Q: Which surface of the target, an acylphosphatase from Actinomycetota, does this antibody Fv cover?

Target: MSAVVRVHVLVSGHVQGVGYRWFVRGLADAAGLAGSARNLPDGRVEVELEGPADDVRAVVAALEGPRAPGAVTGVTREERPVQGGRGFTTG

Starting Fv: VH: EVQLVESGAEVKKPGSSVKVSCKASGGTFNDYVLSWVRQAPGQGLEWMGGIIFEFLSGNYAQKFQGRVTITADRSTSTVYMELSGLRSEDTAVYYCARSSGFDIMDKMALWGRGTLVTVSS VL: QSVLTQPPSASGTPGQRVTISCSGSSSNIGLAGVYWYQQLPGTAPKLLIYRNDERPSGVPDRFSGSKSGTSASLAISGLRSEDEADYYCATIDDSLDVGVFGGGTKLTVL

The predicted pose of the binder on its target:
């Protein structure tokens, strides 16, 4: 069982208007992760993921994987303090 | 090739629920989004919701939020749409349709024949 | 009222070029791809155009799509009597990642 982590991810590319937040929610829910996905005014998608480190790493890899909707051109990530929430929301 | 086979027509009373099925014949839904689209008599097409089959993750139009549930059975490659609290306005043909991958509605060329649901007292 | 606005009807004579408009907003057509469907009476919709201007295999090139700003257009050149059908635009509404259809346009071939 991996330690619980929280990561903040910024996804760049053609990632709005393609169902990307729903895709991220689907990934996170299937992995039992908490967090959120929301569209930023600059065209990026902001993703927060919290849960076991191995599961978070797998979902982050899938965010720019071949099944991701749209066209991802970049992903940056940063660890954040664990918040202890449950469930995944989109905005 | 792949066909979407929907369940048969149904007649329902107001206040009840209906569950329509959509099965892939000659293929799978594993890497696709499935949508449910309805059409009342003489009316236009209305997107109700969809499911990312691989993740069993549903998403719904606001109008149907709270009344519609889209689920799947991975073992039989079948998607279900359940609509509760039926009213006469819910009389419609209910279509399932498959996109080309995980993009919503993208290249959504594969449709079921439609299931007529009639709500009458 | 539909989120995407189409004229309720359109008409033309054989051989003419007709266009069907679809008007949306910055949260849908302004961000997302536009799709067009033909529906003959008693049948499921048939995809004509995806991603604004792409045609699936088997759709004749006399059907074309375009998008400008928050509006899209379907053009049918060389109009034929078999083109008499209902036509729907569709897109994704970014507010909730949901699909939306226009209200439909009944095309009559005179």
């Amino acid at each position: 069982m991996s330690a619980v982590v929280r990561v903040h991810v910024l996804v760049s590319g053609h990632v709005q208007g393609v169902g990307y937040r729903w895709f991220v929610r689907g990934l996170a829910d299937a992995a039992g992760l908490a967090g959120s996905a929301r569209n930023l005014p600059d065209g990026r998608v902001e993703v927060e993921l919290e849960g076991p480190a191995d599961d978070v790493r797998a979902v982050v890899a899938a965010l720019e994987g071949p099944r991701a909707p749209g066209a991802v051109t970049g992903v940056t990530r940063e660890e954040r303090p664990v918040q202890g929430g449950r469930g995944f929301t989109t905005g | 090739e792949v066909q979407l086979v929907e369940s048969g027509a149904e007649v329902k009373k107001p206040g009840s629920s209906v569950k329509v099925s959509c099965k892939a014949s000659g293929g799978t839904f594993n890497d696709y989004v499935l949508s449910w689209v309805r059409q009342a008599p003489g009316q236009g097409l209305e997107w109700m919701g969809g499911i990312i089959f691989e993740f069993l993750s549903g998403n719904y139009a606001q109008k149907f939020q709270g009344r519609v549930t889209i689920t799947a059975d991975r073992s039989t490659s079948t998607v279900y749409m359940e609509l509760s609290g039926l009213r006469s306005e819910d009389t419609a043909v209910y279509y399932c349709a498959r996109s080309s991958g995980f993009d919503i509605m993208d290249k959504m060329a594969l449709w079921g024949r439609g299931t007529l649901v009639t709500v009458s007292s | 009222q539909s989120v995407l606005t189409q004229p309720p009807s359109a008409s033309g004579t054989p051989g003419q070029r007709v266009t069907i408009s679809c008007s949306g907003s910055s949260s849908n057509i302004g961000l997302a791809g536009v799709y067009w469907y033909q529906q003959l009476p008693g049948t499921a919709p048939k995809l004509l155009i995806y991603r604004n201007d792409e045609r699936p295999s088997g759709v004749p090139d006399r059907f074309s799509g375009s998008k400008s700003g928050t509006s899209a257009s379907l053009a049918i050149s060389g109009l034929r009597s078999e083109d008499e059908a209902d036509y729907y635009c569709a897109t994704i509404d970014d507010s909730l990642d949901v699909g939306v259809f226009g209200g439909g346009t009944k095309l009559t071939v005179l």

A: It covers the helix carrying R21, W22, F23 and R25, the preceding loop around G17, and nearby N39, R67 and P69. All structures and binding effects here are computed predictions, not laboratory measurements. Binder residues are marked HC or LC, for heavy or light chain; unmarked ones are the target's. Numbering is sequential along each chain.

Q: HC S57 hydrogen-bonds to W22, while HC G58 and HC N59 bond to R25. Are HC S57R, HC G58Y and HC N59R together deleterious to binding?

A: Yes, severely, in the prediction. Those bonds disappear. HC R59 bonds to T90, and HC R57 pairs with D29 but sits near the positive R25. Lost bonds and repulsion may both contribute, though no single substitution can be blamed.

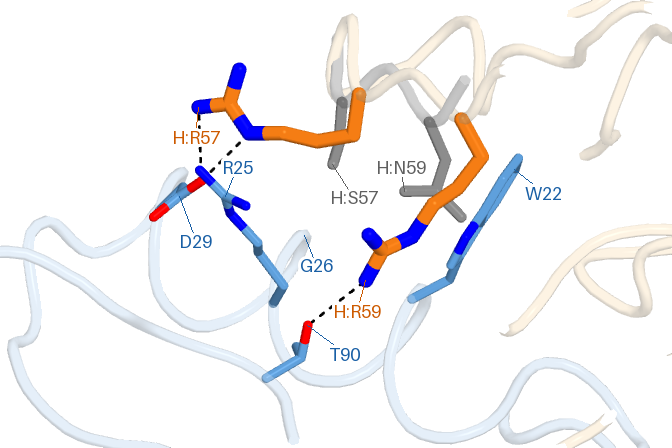
HC S57R and HC N59R near W22, R25, D29 and T90, with old side chains gray, new ones orange and target residues blue. Here and below, any dashes link polar atoms that lie close in one sampled model; the text follows the consensus of the predictions, so the two can differ.

Q: HC N59 also rests against W22. Is HC N59Y alone worth it?

A: Probably not; binding is predicted to fall sharply. Tyrosine still meets W22 but loses the R25 bond, and HC S57 loses its bonds to W22. The ring may crowd this polar network.

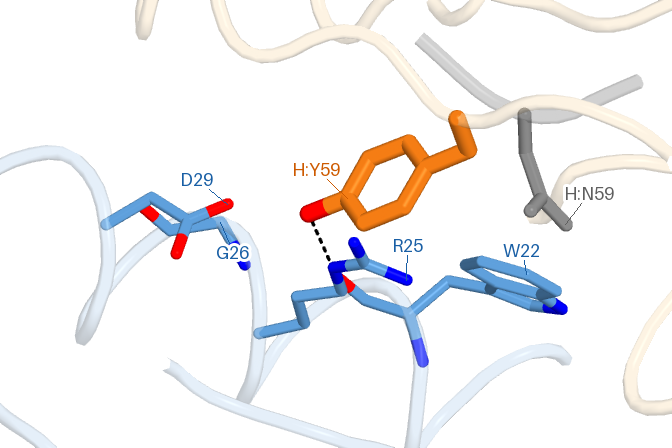
HC N59Y beside W22 and R25.

Q: HC F102 lies against F23 and R67. Tell me whether the HC F102P mutant gains or loses affinity.

A: It loses much of its predicted affinity. Proline touches P69 instead, and hydrogen bonds elsewhere to R25 and W22 vanish. Its constrained backbone may reshape CDR-H3.

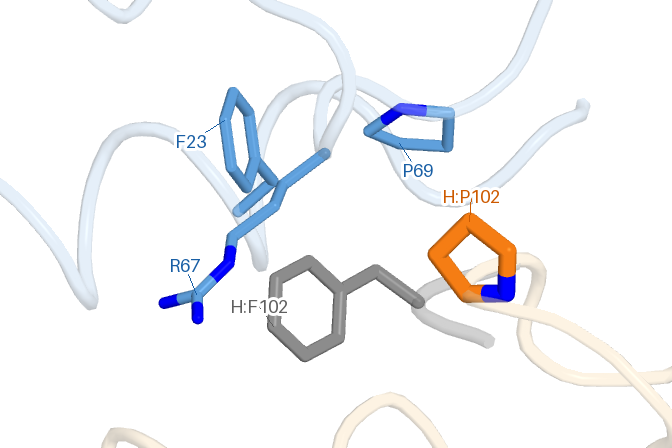
HC F102P with F23, R67 and P69.

Q: Back at the asparagine touching W22 and R25, is HC N59H deleterious?

A: Yes, modelled binding weakens. Histidine keeps both contacts, perhaps explaining why it costs less than tyrosine, but LC D97 no longer packs against W22. Even a small ring seems to fit awkwardly.

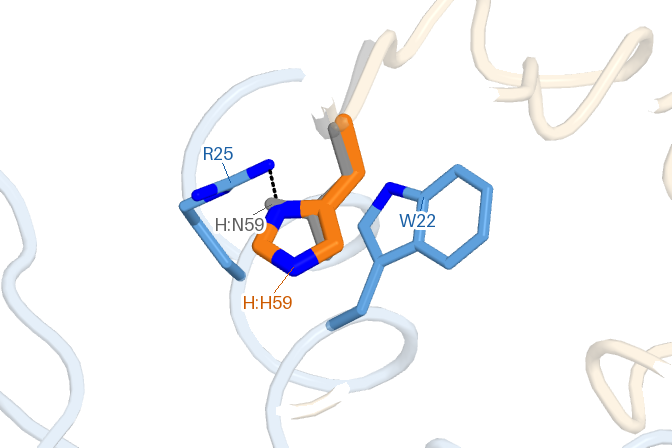
HC N59H between W22 and R25.

Q: I'm thinking about HC F102N, replacing the ring against F23 and R67. Worth it?

A: Probably, yes. A gain is predicted, making this mutant the current lead. Asparagine retains contact with F23 and hydrogen-bonds to the R67 backbone, which plausibly suits this loop better than packing alone.

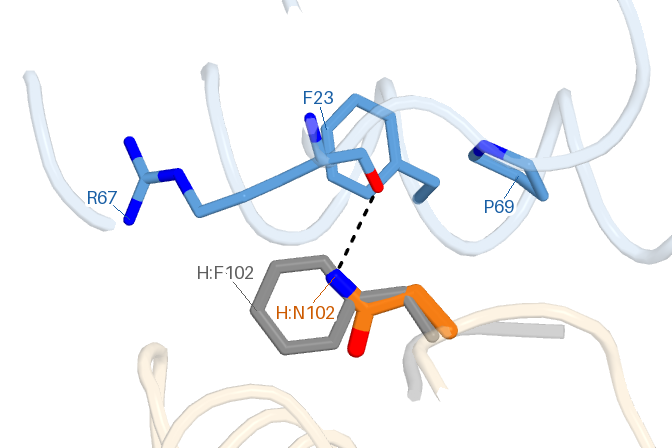
HC F102N with F23, R67 and P69.

Q: LC I92 sits against G17 and V18. Does adding LC I92Q gain or lose affinity?

A: Predicted affinity drops steeply. Glutamine touches the same residues, but CDR-H3 loses contacts with V18, F23 and P69. A polar amide may be poorly accommodated where a hydrophobic side chain fits.

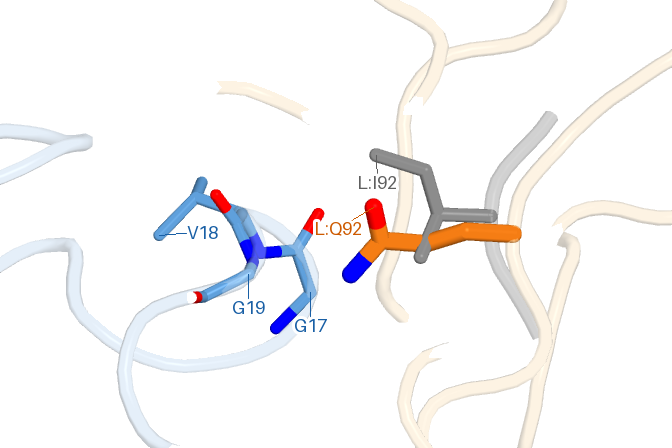
LC I92Q beside G17, V18 and G19.

Q: HC G50 only grazes W22. Is HC G50L deleterious?

A: Yes, a large loss is predicted. Leucine reaches W22, but HC V33 and HC S57 lose their hold on it. The added bulk probably disturbs how the tryptophan sits.

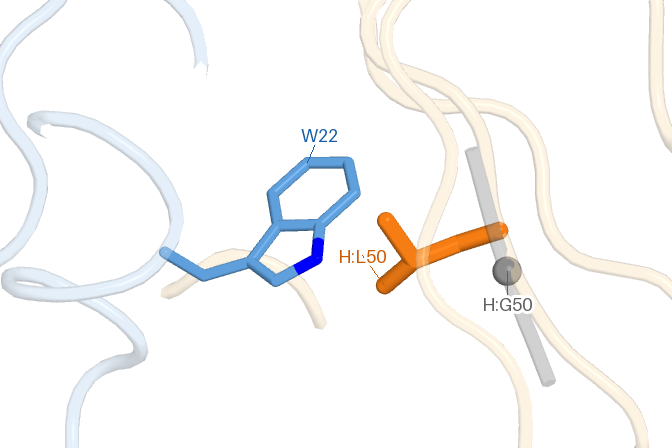
HC G50L next to W22.

Q: Is HC G50Y, at that same glycine beside W22, worth it?

A: Probably not; computed binding is far worse. No reliable bound arrangement emerges, so there are no contacts to interpret, although crowding would fit both substitutions.

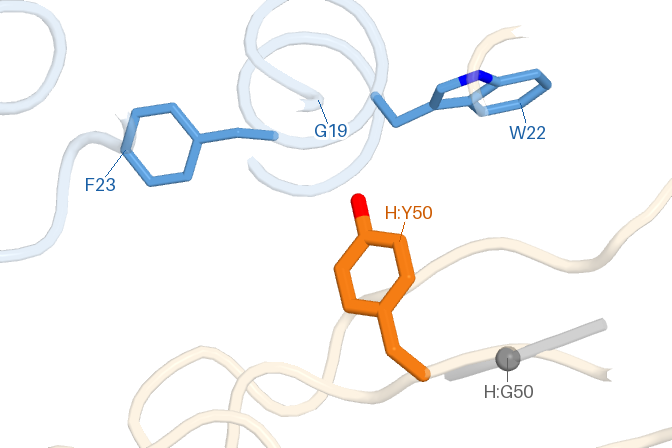
HC G50Y with G19, W22 and F23.

Q: HC I104 contacts G19 and W22, and its backbone bonds to that of V18. Does HC I104G gain or lose affinity?

A: It is predicted to lose heavily. Glycine merely brushes V18, and neighbouring HC D103 lets go of P69 and G70. Removing the side chain likely leaves a gap and loosens the loop.

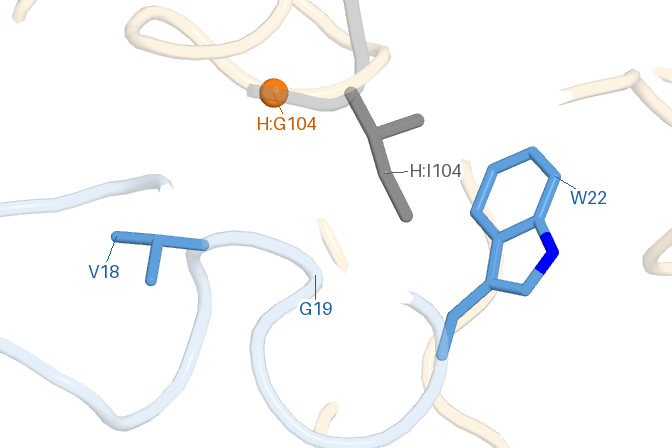
HC I104G near V18, G19 and W22.

Q: Is HC I104P, replacing that same contact with V18, G19 and W22, deleterious?

A: No, it is predicted to be advantageous, and joins HC F102N in the current lead. Proline gives up the V18 bond and G19 contact but stays against W22, while HC D103 shifts onto V18 and HC N102 reaches P69. Unlike glycine, it may steady the loop while still covering the tryptophan.

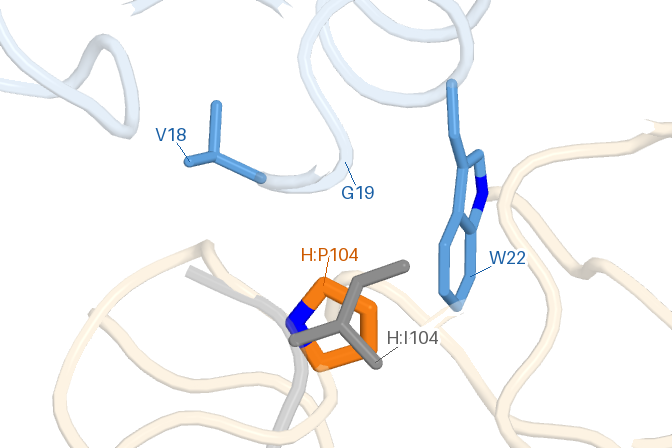
HC I104P near V18, G19 and W22.

Q: HC N102 now touches F23 and P69 and bonds to the R67 backbone. Is HC N102Y worthwhile?

A: Probably not; binding is expected to fall. Tyrosine keeps the packing and bonds to R67, though no longer to its backbone. HC F55 loses F23, and HC S57 trades W22 for D29. As with phenylalanine, a large ring seems less suitable than a compact amide.

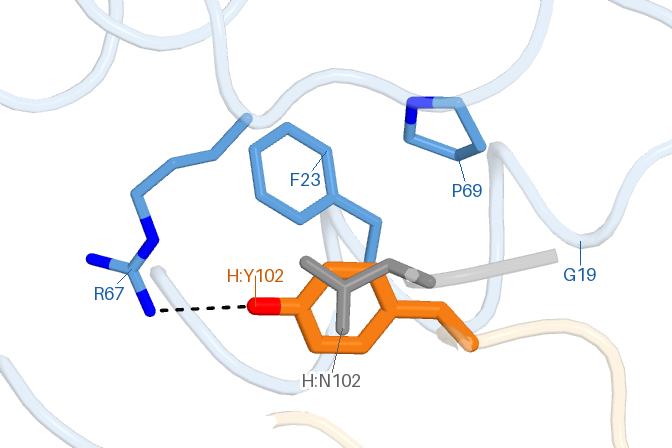
HC N102Y with F23, R67 and P69.

Q: HC D103 leans on V18. Does HC D103E gain or lose affinity?

A: Neither; predicted affinity is about the same, so the current lead keeps aspartate. Glutamate preserves the charge and the V18 contact, suggesting the extra length matters little.

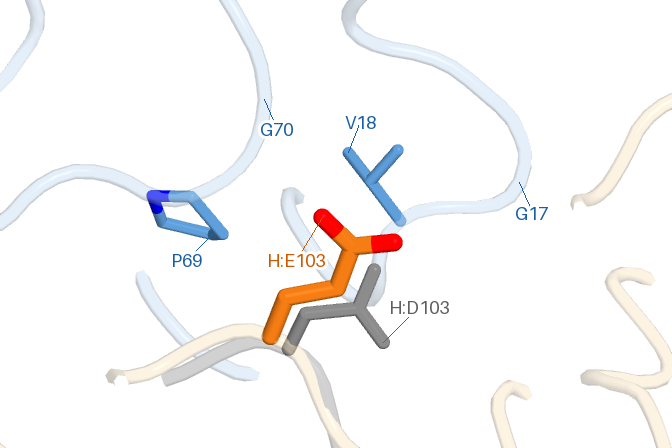
HC D103E among G17, V18, P69 and G70.

Q: HC F55 covers F23, G26 and L27, and LC I92 meets G17 and V18. LC D97 forms a salt bridge with R21 and bonds to the backbone of R21 and W22. Is combining HC F55Y, LC I92Y and LC D97N deleterious?

A: Yes, modelled binding declines. HC Y55 keeps its contacts, LC Y92 touches G17 and G19, and LC N97 hardly engages the target. Losing a carboxylate near the start of a helix, where negative charge is often favorable, is a plausible cause, but the effects cannot be separated.

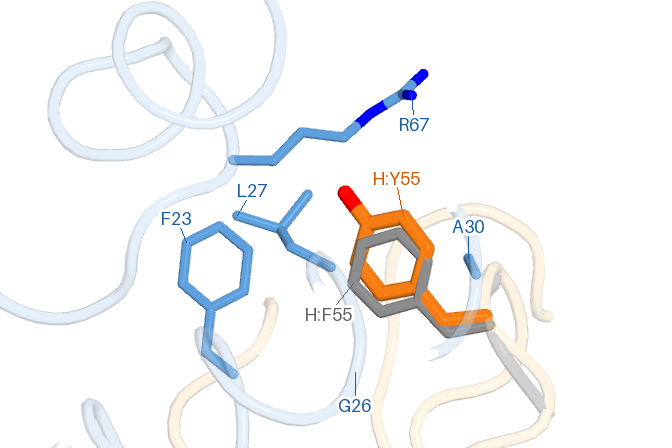
HC F55Y against F23, G26 and L27.

Q: HC F29 has no stable target contact, HC G58 bonds to R25 through its backbone, and LC G33 skims G17. Are HC F29S, HC G58D and LC G33D together worth it?

A: Probably, yes. Binding is predicted to improve, and all three enter the current lead. HC S29 still lacks steady contact, HC D58 keeps the backbone bond, and LC D33 brushes H14. HC W47 and LC D97 now press against W22. Closer packing there, or negative charge near R25, might help, but no substitution earns individual credit.

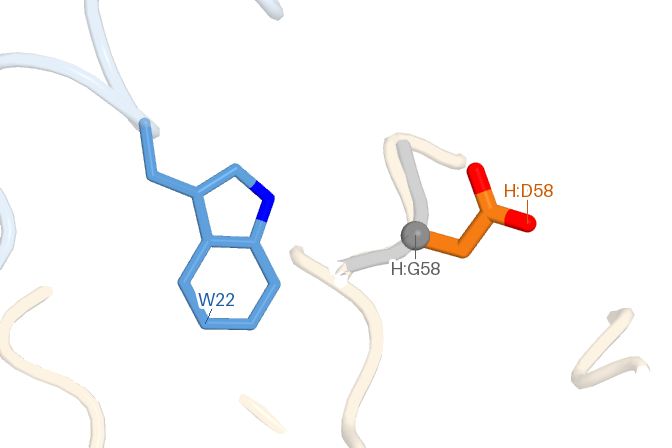
HC G58D shown with W22.

Q: LC D94 makes a salt bridge and a backbone hydrogen bond to R21, and also bonds to N39. Does LC D94Q gain or lose affinity?

A: Neither; little change is expected, and the current lead stands. Glutamine keeps both hydrogen bonds without the salt bridge, suggesting this charge is dispensable.

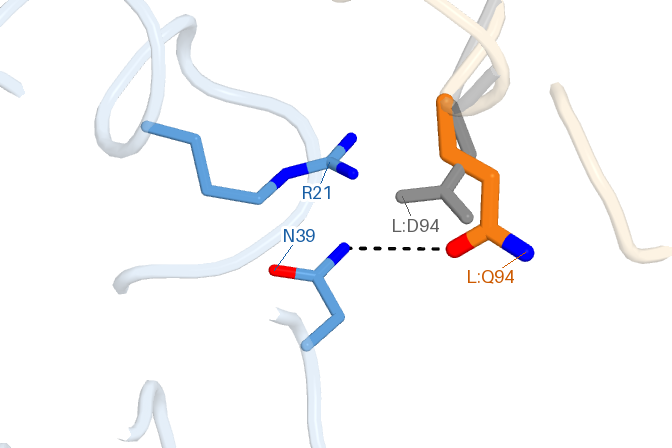
LC D94Q with R21 and N39.

Q: Which design is best overall?

A: The one carrying HC F29S, HC G58D, HC F102N, HC I104P and LC G33D. It is predicted to bind far better than the starting Fv, with a confidently modelled interface.

Its sequence: VH: EVQLVESGAEVKKPGSSVKVSCKASGGTSNDYVLSWVRQAPGQGLEWMGGIIFEFLSDNYAQKFQGRVTITADRSTSTVYMELSGLRSEDTAVYYCARSSGNDPMDKMALWGRGTLVTVSS VL: QSVLTQPPSASGTPGQRVTISCSGSSSNIGLADVYWYQQLPGTAPKLLIYRNDERPSGVPDRFSGSKSGTSASLAISGLRSEDEADYYCATIDDSLDVGVFGGGTKLTVL

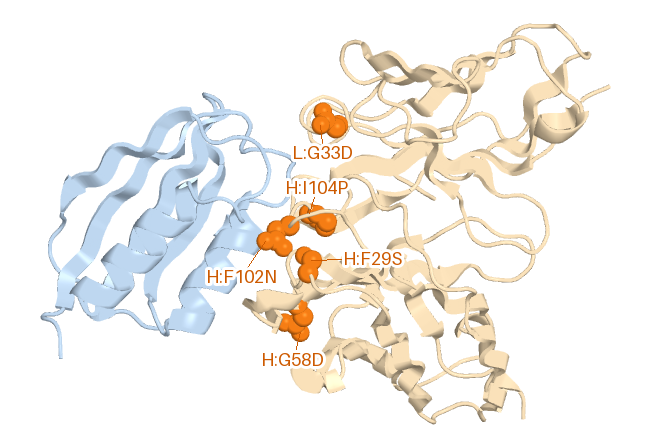
The whole final complex, with the target pale blue, the binder pale orange and substituted side chains as orange spheres.

Q: What does this target want from a binder?

A: The predictions favor enclosing W22 with HC V33, HC W47, HC I52 and HC P104, backed by hydrogen bonds from HC S57 and a compact asparagine at HC 59. They favor an aromatic at HC 55 over F23, a small amide at HC 102 for the R67 backbone, and hydrophobic LC I92 against G17 and V18. Aspartate looks useful at LC 97, facing R21, and possibly at HC 58, though both inferences rest on combined substitutions. LC 94 accepts a neutral amide, and HC 103 either acid. The predictions argue against bulk at HC 50, rings at HC 59 or HC 102, glycine at HC 104, and crowding R25 with large or positive side chains.